# Editing a nanobody against a Micromonosporaceae transporter associated domain

The target is a transporter associated domain-containing protein from Micromonosporaceae, possibly just one domain of it.

Target sequence: MVRETDGALLLPGDFPLHDLPDVGVRLTFPLPRDYTTVAGLVLAGLGRLPTGPGDTVRLPGLTVEVVEVADRAVRRVRLRGPAAQC

Starting nanobody: EVQLVESGGGLVQAGGSLRLSCAASGFTISDYYLYWYRQAPGKEREWVAAIFSERLILYADSVKGRFTISRDNSKNTVYLQMNSLKPEDTAVYYCNVISKTRGLDYPEYWGQGTQVTVSS

A model of the two together, with the target as the first chain:
């Protein structure tokens, strides 16, 4: 939703994974069917509940950092890397 | 002191199988995201597979269904089982790990690579 001045992309946790191309994020790999939102993917990558801002999953070409956690849910994330810059 | 050492590469006929190993020393692999990459002559290095957690293991489209990444924490080793090999799989295969450490600085290590050659 928001592009930061350093090129990072700020998205809500409930952002649909299939909508990532609409915001210029190009993934070079298929995603598991069990996860439909950015928050779901992040939790799967962490393998645990979020502990707070700074939790990070480093996918090929894309780093996803937790920015906000509320009610044990990932509410906002920051995307960086080659996949997110165009 | 930190090392990643790949082994298990070699020459194999199309349709064959190989198992690559990546032995880690100087750190514990359970604290890292684990990856395999490959680079064919004249091509850019490409991602092959990754373990992020028990719940998230990903593969490139070109290898899905044929390759399996795994790990053995007691041996501090990452594996890549490669089945149904094709000439297009010919490349140097590299083990890569990136720390799960939050925020500031995250160590990243690469192995020196192991050659896989698949003849037709």
């Amino acid at each position: 939703m928001v592009r930061e001045t350093d090129g990072a992309l700020l998205l809500p946790g409930d952002f649909p994974l299939h909508d990532l191309p609409d915001v210029g994020v190009r993934l070079t790999f298929p995603l598991p069917r069990d996860y439909t939102t950015v928050a779901g993917l992040v939790l799967a990558g962490l393998g645990r509940l979020p502990t707070g801002p700074g939790d990070t999953v480093r996918l090929p070409g894309l780093t996803v950092e937790v920015v906000e956690v509320a009610d044990r849910a990932v509410r906002r994330v920051r995307l960086r890397g080659p996949a997110a810059q165009c | 002191e930190v090392q990643l050492v790949e082994s298990g590469g070699g020459l194999v006929q199309a349709g064959g199988s190989l198992r690559l190993s990546c032995a880690a020393s100087g750190f514990t692999i359970s604290d890292y995201y684990l990856y395999w990459y490959r680079q064919a002559p004249g091509k850019e290095r490409e991602w092959v597979a990754a373990i992020f957690s028990e719940r998230l293991i990903l593969y490139a489209d070109s290898v899905k269904g044929r390759f399996t990444i795994s790990r053995d924490n007691s041996k501090n080793t990452v594996y890549l089982q490669m089945n149904s090999l094709k000439p297009e799989d010919t490349a140097v295969y590299y083990c890569n790990v990136i720390s799960k450490t939050r925020g500031l600085d995250y160590p990243e290590y690469w192995g020196q690579g192991t050659q896989v050659t698949v003849s037709s």

Numbering runs sequentially along each chain and follows no antibody scheme. All structures and binding effects here are model predictions, and experiments might show something different.

The target site combines a helix (Leu41, Ala44, Gly45), a strand (Gly54 to Leu59) and loops (Phe29, Pro32, Pro60). The starting binder lays its second binding loop, CDR2, across the helix and nearby nonpolar residues. CDR1 and CDR3 meet the strand around target Arg58.

## Trial 1: F52W

What happens when binder Phe52, in CDR2, grows into tryptophan?

Result: The variant comes out far behind in the prediction, and the starting design remains the incumbent, or best so far. Phe52 rests against target Gly45, Arg58 and Leu59, whereas the variant has no reliable pose. The larger ring may not fit between helix and strand.

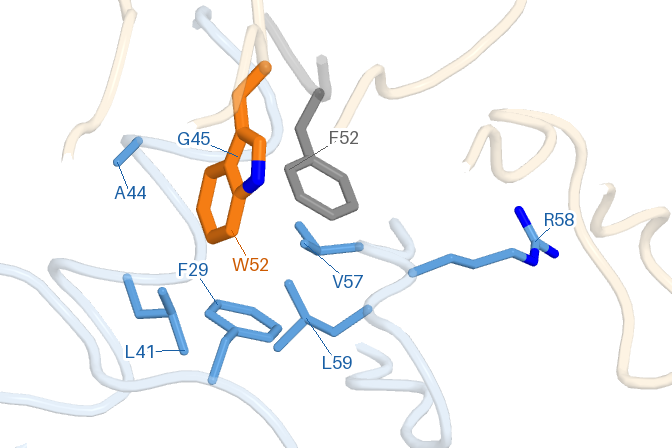
F52W near target Gly45, Arg58 and Leu59, with the old side chain gray, the new one orange and target residues blue. Each close-up shows one of several predicted models, with close polar atoms joined by dashes; the description keeps to bonds found in a majority of the models.

## Trial 2: L56Y+T101K

How does the binder fare with tyrosine at CDR2 position 56 and lysine at CDR3 position 101?

Result: The prediction puts this pair far behind, so it is dropped. Binder Leu56 touches target Pro32, Leu41, Ala44 and Gly45, and the backbone of binder Thr101 hydrogen-bonds to target Arg58. The variant cannot be placed with confidence, and neither edit can be blamed alone.

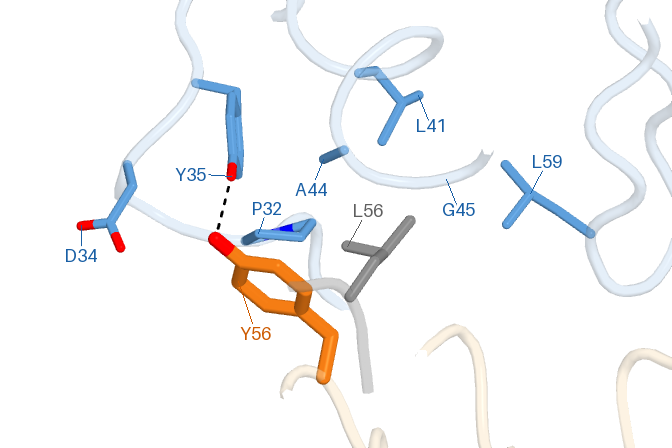
L56Y beside target Pro32, Leu41, Ala44 and Gly45.

## Trial 3: F52I+S99T

What about isoleucine at binder position 52, with threonine at 99 in CDR3?

Result: This design comes out ahead in the prediction and becomes the incumbent. Ile52 still meets target Gly45 and Leu59 but gives up Arg58. Binder Ser99 only grazed that arginine, and Thr99 has no lasting contact.

Elsewhere, binder Ser53 and Leu58 gain packing against target Gly45 and Pro60 respectively, and binder Gly103 forms a backbone hydrogen bond with target Gly54. A smaller residue 52 may let the loops settle closer, though the edits are not separated.

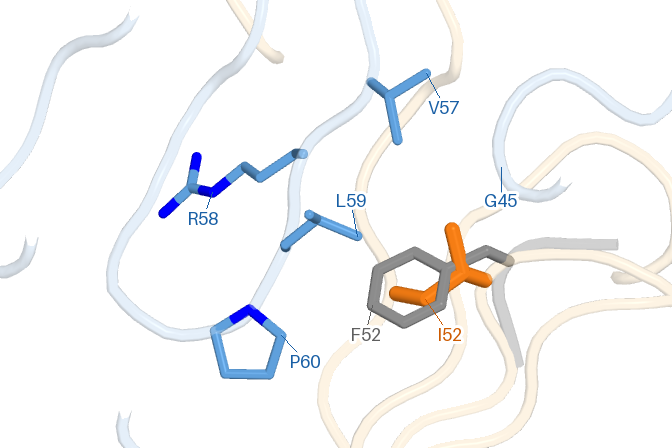
F52I with target Gly45, Arg58 and Leu59.

## Trial 4: L58K+R102H

Where do lysine at CDR2 position 58 and histidine at CDR3 position 102 leave the binder?

Result: Far behind in the prediction, with the incumbent unchanged. Binder Leu58 lies against target Phe29, Pro32 and Pro60. Binder Arg102 forms a salt bridge with target Asp55 and hydrogen-bonds to Thr51 and the Pro53 backbone. No dependable pose emerges for the variant. A charge on a nonpolar patch, the loss of the salt bridge, or both could be responsible.

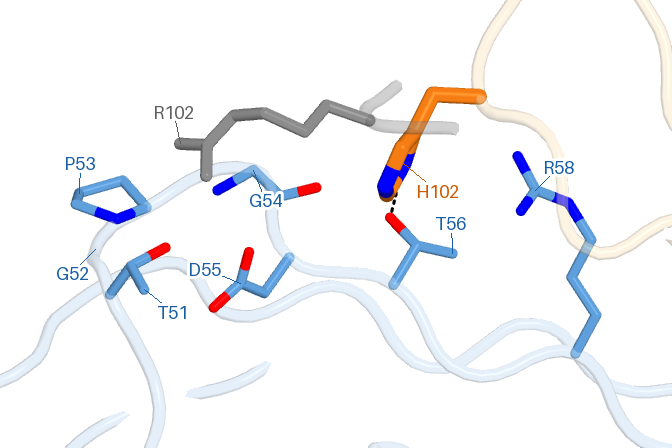
R102H near target Thr51, Pro53 and Asp55.

## Trial 5: I52H

How does histidine compare with isoleucine at binder position 52?

Result: Histidine comes out far behind in the prediction, so Ile52 stays. Its packing against target Gly45 and Leu59 gives way to an uncertain pose. A polar ring probably suits this nonpolar spot poorly.

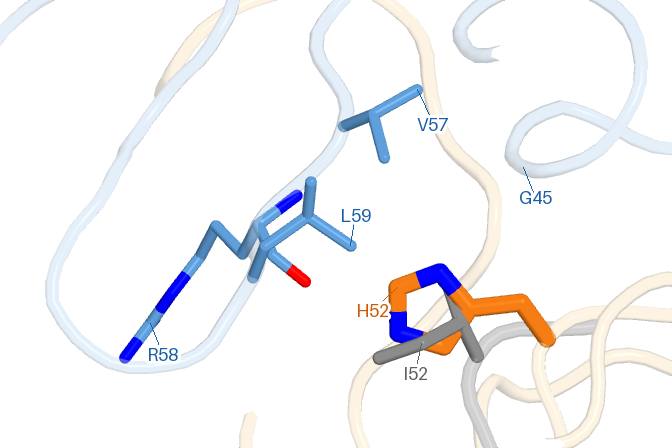
I52H alongside target Gly45 and Leu59.

## Trial 6: I98L+Y106R

What follows from placing leucine at 98 and arginine at 106 in the binder's CDR3?

Result: The pair comes out behind in the prediction and is set aside. Leu98 touches target Arg58 as Ile98 does, but Arg106 loses the tyrosine's packing against target Thr56 and Arg58. The backbone bond from binder Gly103 to target Gly54 also disappears. Repulsion between the arginines may contribute.

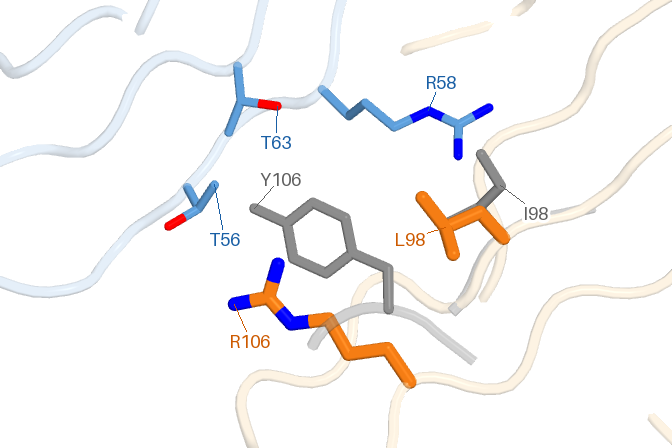
I98L+Y106R with target Thr56, Arg58 and Thr63.

## Trial 7: Y59H+L104N

What is the effect of histidine at CDR2 position 59 and asparagine at CDR3 position 104?

Result: The prediction has them about level with the incumbent, which stays. Binder residue 59 only brushes target Phe29 and Pro30 in either form, and residue 104 has no regular partner. Binder Leu58 loses target Pro32 and binder Ile98 loses target Arg58, at no evident cost.

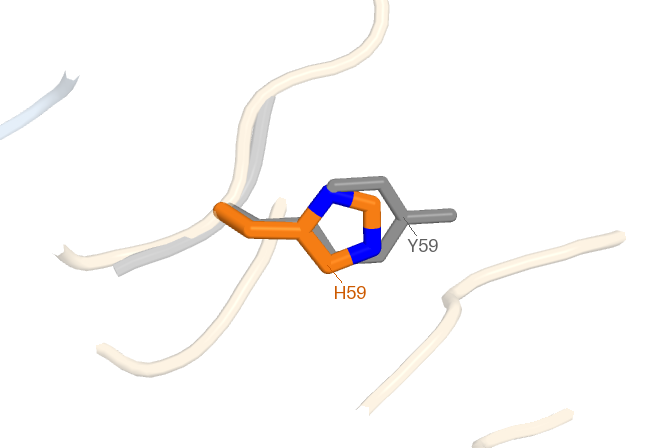
Y59H, with no target residue close enough to be drawn.

## Trial 8: S53T+L56H

How does CDR2 respond to threonine at 53 and histidine at 56?

Result: The variant falls far behind in the prediction and is discarded. Binder Ser53 hydrogen-bonds to the backbone of target Ala44 and touches Gly45, while binder Leu56 covers target Leu41, Ala44 and Gly45. The variant's placement is unresolved. An added methyl group could crowd the helix, or histidine could match its nonpolar face poorly.

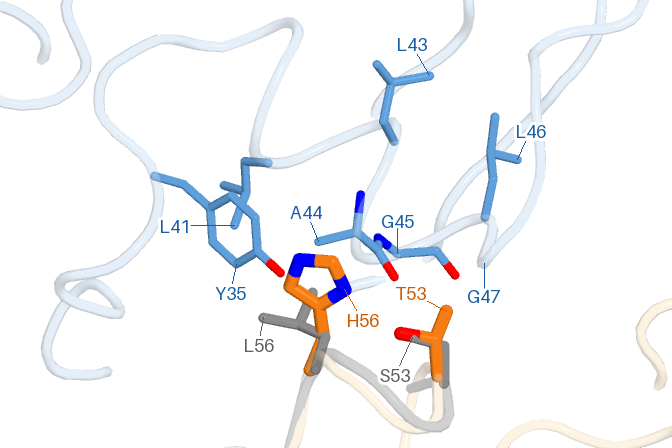
S53T+L56H laid onto the earlier design's pose, near target Leu41, Ala44 and Gly45.

## Trial 9: Y33H

What if binder Tyr33, in CDR1, becomes histidine?

Result: In the prediction it comes out far behind, and the incumbent holds. Tyr33 hydrogen-bonds to the backbone of target Thr56 and Arg58 and leans on Arg58. The variant has no trustworthy pose, perhaps because histidine's short, rigid ring cannot bring a polar group to the strand's edge.

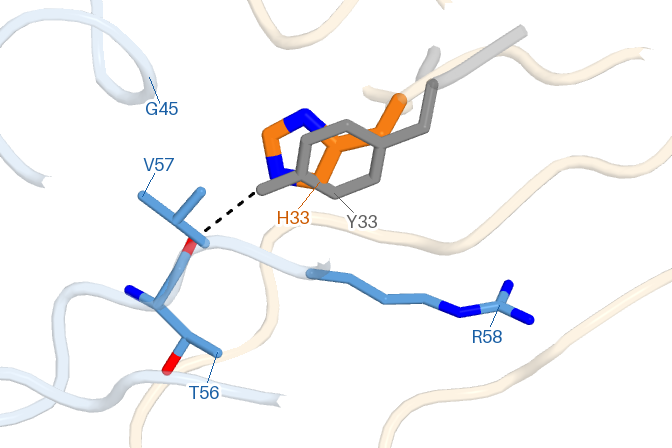
Y33H beside target Thr56, Val57 and Arg58.

## Trial 10: Y35W

What if binder Tyr35, also in CDR1, becomes tryptophan?

Result: Tryptophan comes out far ahead in the prediction, giving a new incumbent. The tyrosine's hydrogen bond to the backbone of target Arg58 is replaced by packing across target Arg58, Leu59 and Pro60. This edit is made alone, so it earns the credit. The broad indole surface seems to be worth more here than the lost bond.

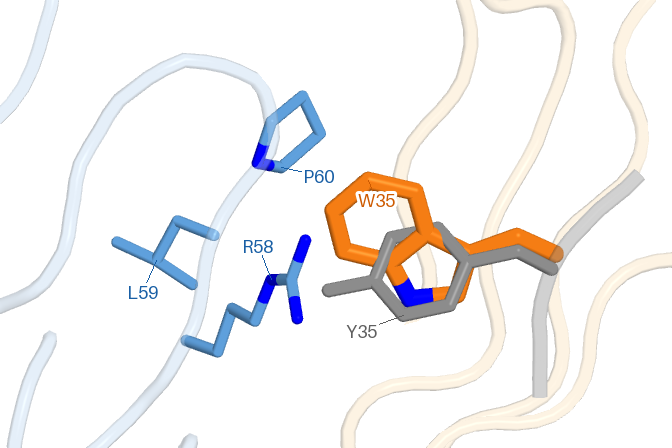
Y35W with target Arg58, Leu59 and Pro60.

## Trial 11: Y33Q+Y106I

How do glutamine at binder position 33 and isoleucine at 106 compare with the tyrosines?

Result: They come out about even in the prediction and are not adopted. Like Tyr33, Gln33 touches target Arg58 and bonds to its backbone, perhaps because it is more flexible than histidine. By now binder residue 106 has no stable contact in either form.

Binder Leu56 trades target Gly45 for Pro32. Binder Arg55 loses its backbone bond to target Tyr35, and binder Asp61 leaves target Pro30.

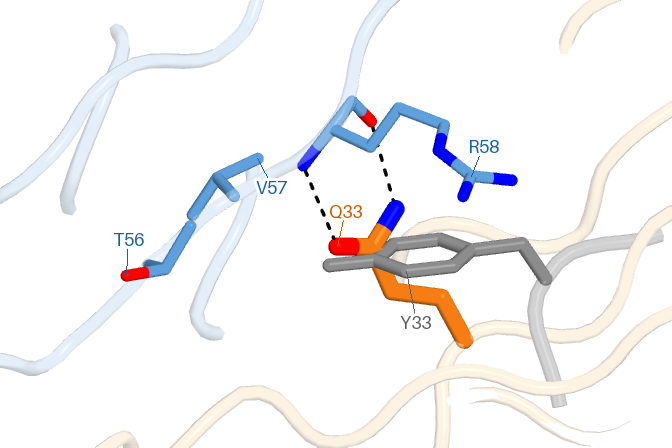
Y33Q next to target Thr56, Val57 and Arg58.

## Trial 12: Y33Q+L56Y

What happens when glutamine at binder position 33 is paired with tyrosine at 56?

Result: The combination comes out ahead in the prediction, and both edits enter the incumbent. Gln33 keeps the contacts with target Arg58 and adds Val57. Tyr56 retains the leucine's contacts with target Leu41 and Ala44, leaves Gly45, reaches Pro32 and Leu59, and hydrogen-bonds to the Pro30 backbone.

New hydrogen bonds also link binder Asn96 to target Arg58, and binder Lys100 to the backbone of target Gly45 and Leu46. Binder Trp47, Ser53 and Arg55 lose their respective contacts with target Phe29, Gly45 and Tyr35.

The reach of Tyr56 plausibly helps, but the edit is not isolated. It was also part of the far poorer variant in trial 2, so the accompanying edit or the surrounding residues appear to matter.

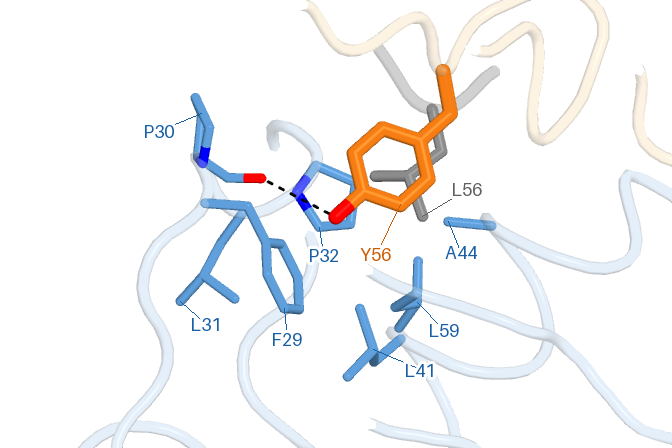
L56Y among target Pro30, Pro32, Leu41, Ala44 and Leu59.

## Trial 13: L58W

How does tryptophan do in place of binder Leu58?

Result: It lands far behind in the prediction, and leucine is kept. Leu58 sits against target Phe29 and Pro60, while the variant finds no convincing pose. Both side chains are hydrophobic, so size or shape is the likelier problem.

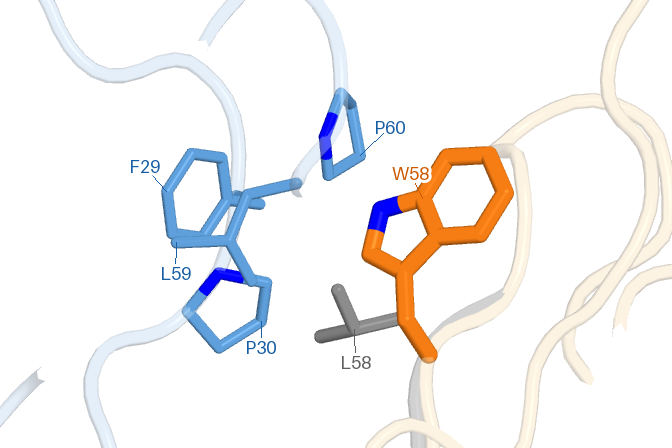
L58W laid onto the earlier design's pose, near target Phe29 and Pro60.

## Trial 14: Y56S+L58A

What comes of smaller CDR2 side chains, serine at 56 and alanine at 58?

Result: The incumbent stays, as the variant comes out far behind in the prediction. Binder Tyr56 and Leu58 together cover a nonpolar surface that includes target Phe29, Pro32, Leu41 and Pro60. The shorter residues probably leave it exposed, although there is no reliable pose to inspect.

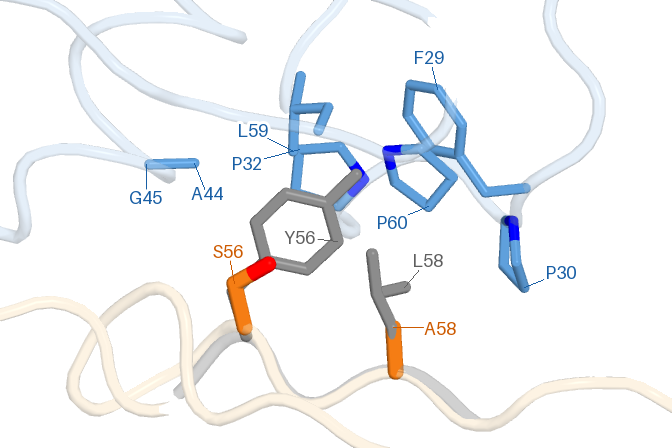
Y56S+L58A laid onto the earlier design's pose, with target Phe29, Pro32, Leu59 and Pro60.

## Trial 15: S53N

How does asparagine compare with serine at binder position 53?

Result: Asparagine comes out behind in the prediction, so serine remains. Asn53 preserves the bond to the backbone of target Ala44, adds one to that of Gly45 and touches Gly47. Binder Tyr56, however, loses target Leu41 and Ala44. The longer side chain may gain its contacts by shifting a neighbor off the helix.

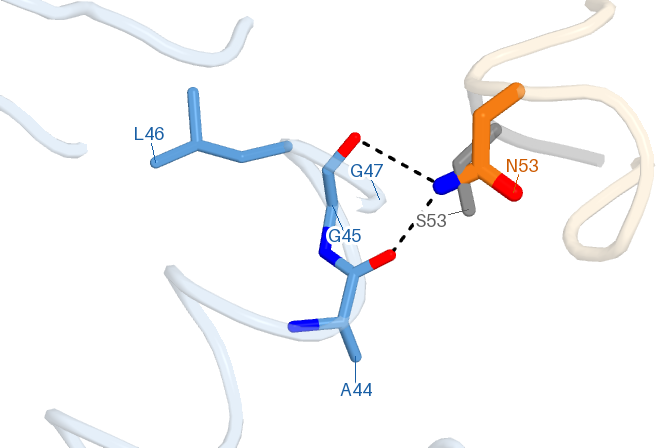
S53N beside target Ala44, Gly45 and Gly47.

## Trial 16: I52E+R102N

What do glutamate at binder position 52 and asparagine at 102 bring?

Result: They put the design far behind in the prediction and are dropped. The binder adopts a different pose. Where Ile52 meets target Gly45 and Leu59, Glu52 touches target Pro32 and bonds to the Arg33 backbone. Binder Asn102 loses the arginine's contact with target Gly54. The cost of burying a charge at 52 may drive the move.

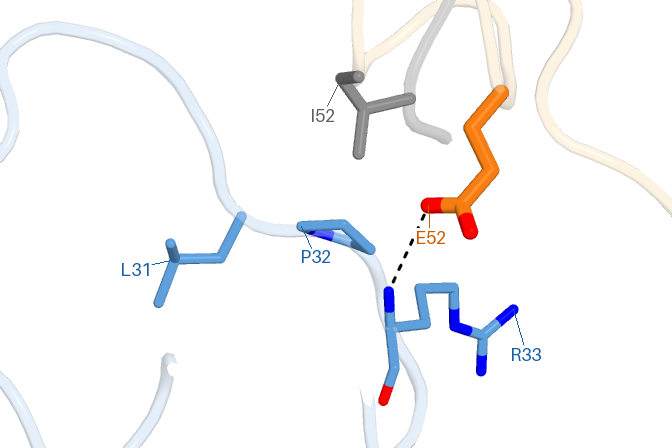
I52E with the old binder laid onto the new pose, near target Leu31, Pro32 and Arg33.

## Trial 17: Q33M+Y56G

Where does the binder stand with methionine at 33 and glycine at 56?

Result: The prediction places it far behind, and neither edit is kept. Methionine cannot make the side-chain hydrogen bond that Gln33 offers the backbone of target Arg58. Glycine removes the ring that spans target Pro32, Leu41, Ala44 and Leu59. Either loss could explain why the variant has no clear pose.

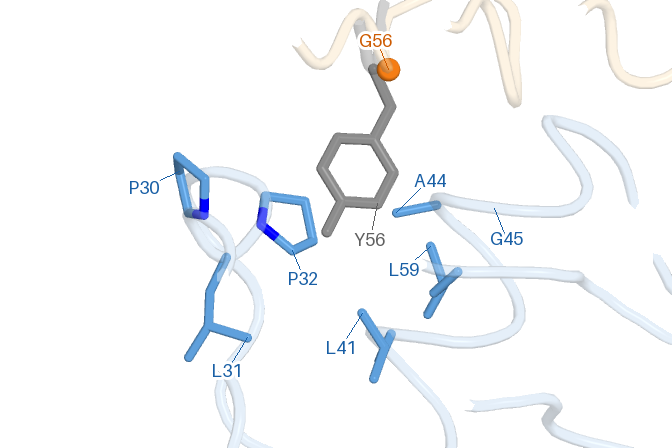
Y56G laid onto the earlier design's pose, with target Pro30, Pro32, Leu41 and Leu59.

## Trial 18: D31Q

What happens when binder Asp31, in CDR1, becomes glutamine?

Result: The two designs come out about level in the prediction, and the incumbent is retained. Asp31 forms a salt bridge with target Arg48, while Gln31 has no persistent contact. The bridge seems to add little, as is common when water competes for the charges.

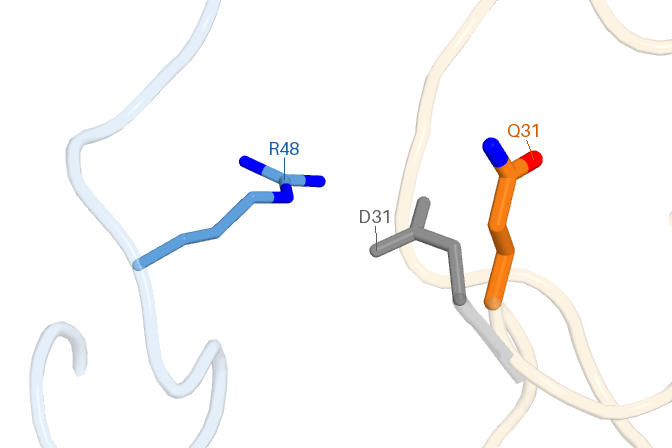
D31Q near target Arg48.

## Trial 19: S53G+T101I

How does the binder fare with glycine at 53 and isoleucine at 101?

Result: This pair comes out far behind in the prediction and is not carried forward. Ser53's bond to the backbone of target Ala44 gives way to a backbone bond with target Gly45, and Ile101 loses the threonine's hydrogen bond to target Arg48. Binder Lys100 also loses its bonds to the backbone of target Gly45 and Thr56. Disruption of this polar network may explain the drop, though neither edit is tested alone.

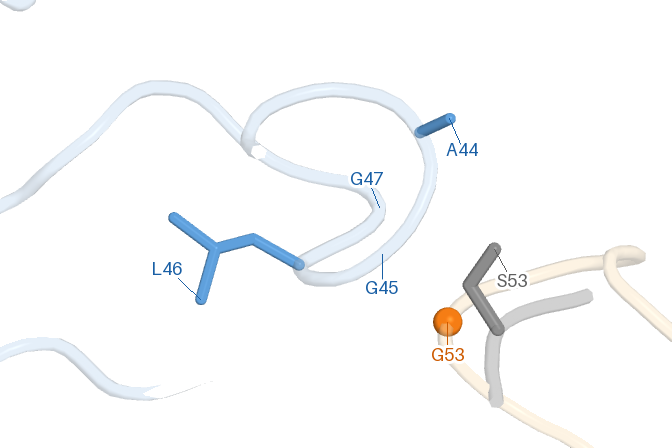
S53G alongside target Ala44, Gly45 and Leu46.

## The final design

The best design overall comes from trial 12. It carries Y33Q+Y35W+F52I+L56Y+S99T, comes out far ahead of the start in the prediction, and has a confidently modelled interface.

Final sequence: EVQLVESGGGLVQAGGSLRLSCAASGFTISDYQLWWYRQAPGKEREWVAAIISERYILYADSVKGRFTISRDNSKNTVYLQMNSLKPEDTAVYYCNVITKTRGLDYPEYWGQGTQVTVSS

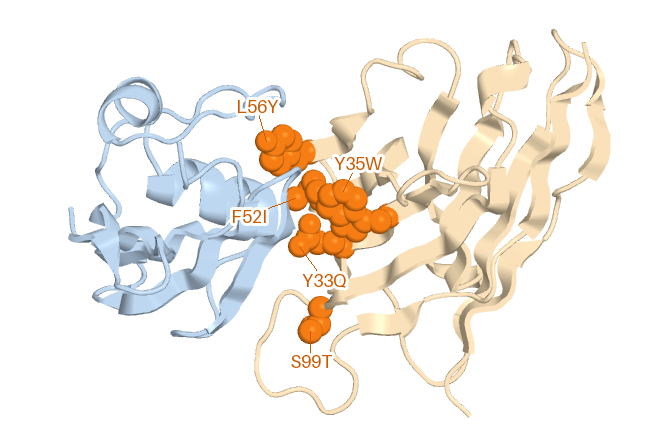
The whole final complex, with the target pale blue, the binder pale orange and side chains that differ from the start as orange spheres.

## What this target wants from a binder

The predictions favor nonpolar packing sized to each position. Binder position 35 does better with tryptophan, which spreads over target Arg58, Leu59 and Pro60. The best design has compact isoleucine at 52 between the target's helix and strand, and leucine at 58 against target Phe29 and Pro60. At binder position 56 the predictions favor a substantial hydrophobic side chain: leucine or, in the final setting, tyrosine.

Around this core, they favor polar groups that reach the target's backbone: glutamine or tyrosine at binder position 33, and a small serine at 53. In the final model, binder Lys100 links the target's helix and strand, and binder Thr101 bonds to target Arg48. Binder Asn96, Ile98 and Glu108 meet target Arg58 through hydrogen bonding, packing and a salt bridge, though none of these CDR3 roles is tested alone. Binder positions 31, 59 and 104 appear tolerant.

The predictions argue against tryptophan or histidine at binder position 52, histidine at 33, asparagine at 53 and tryptophan at 58. Paired edits also suggest avoiding charges at 52 and 58 and very small residues at 56. A new hydrogen bond appears worthwhile only if the packing around it survives.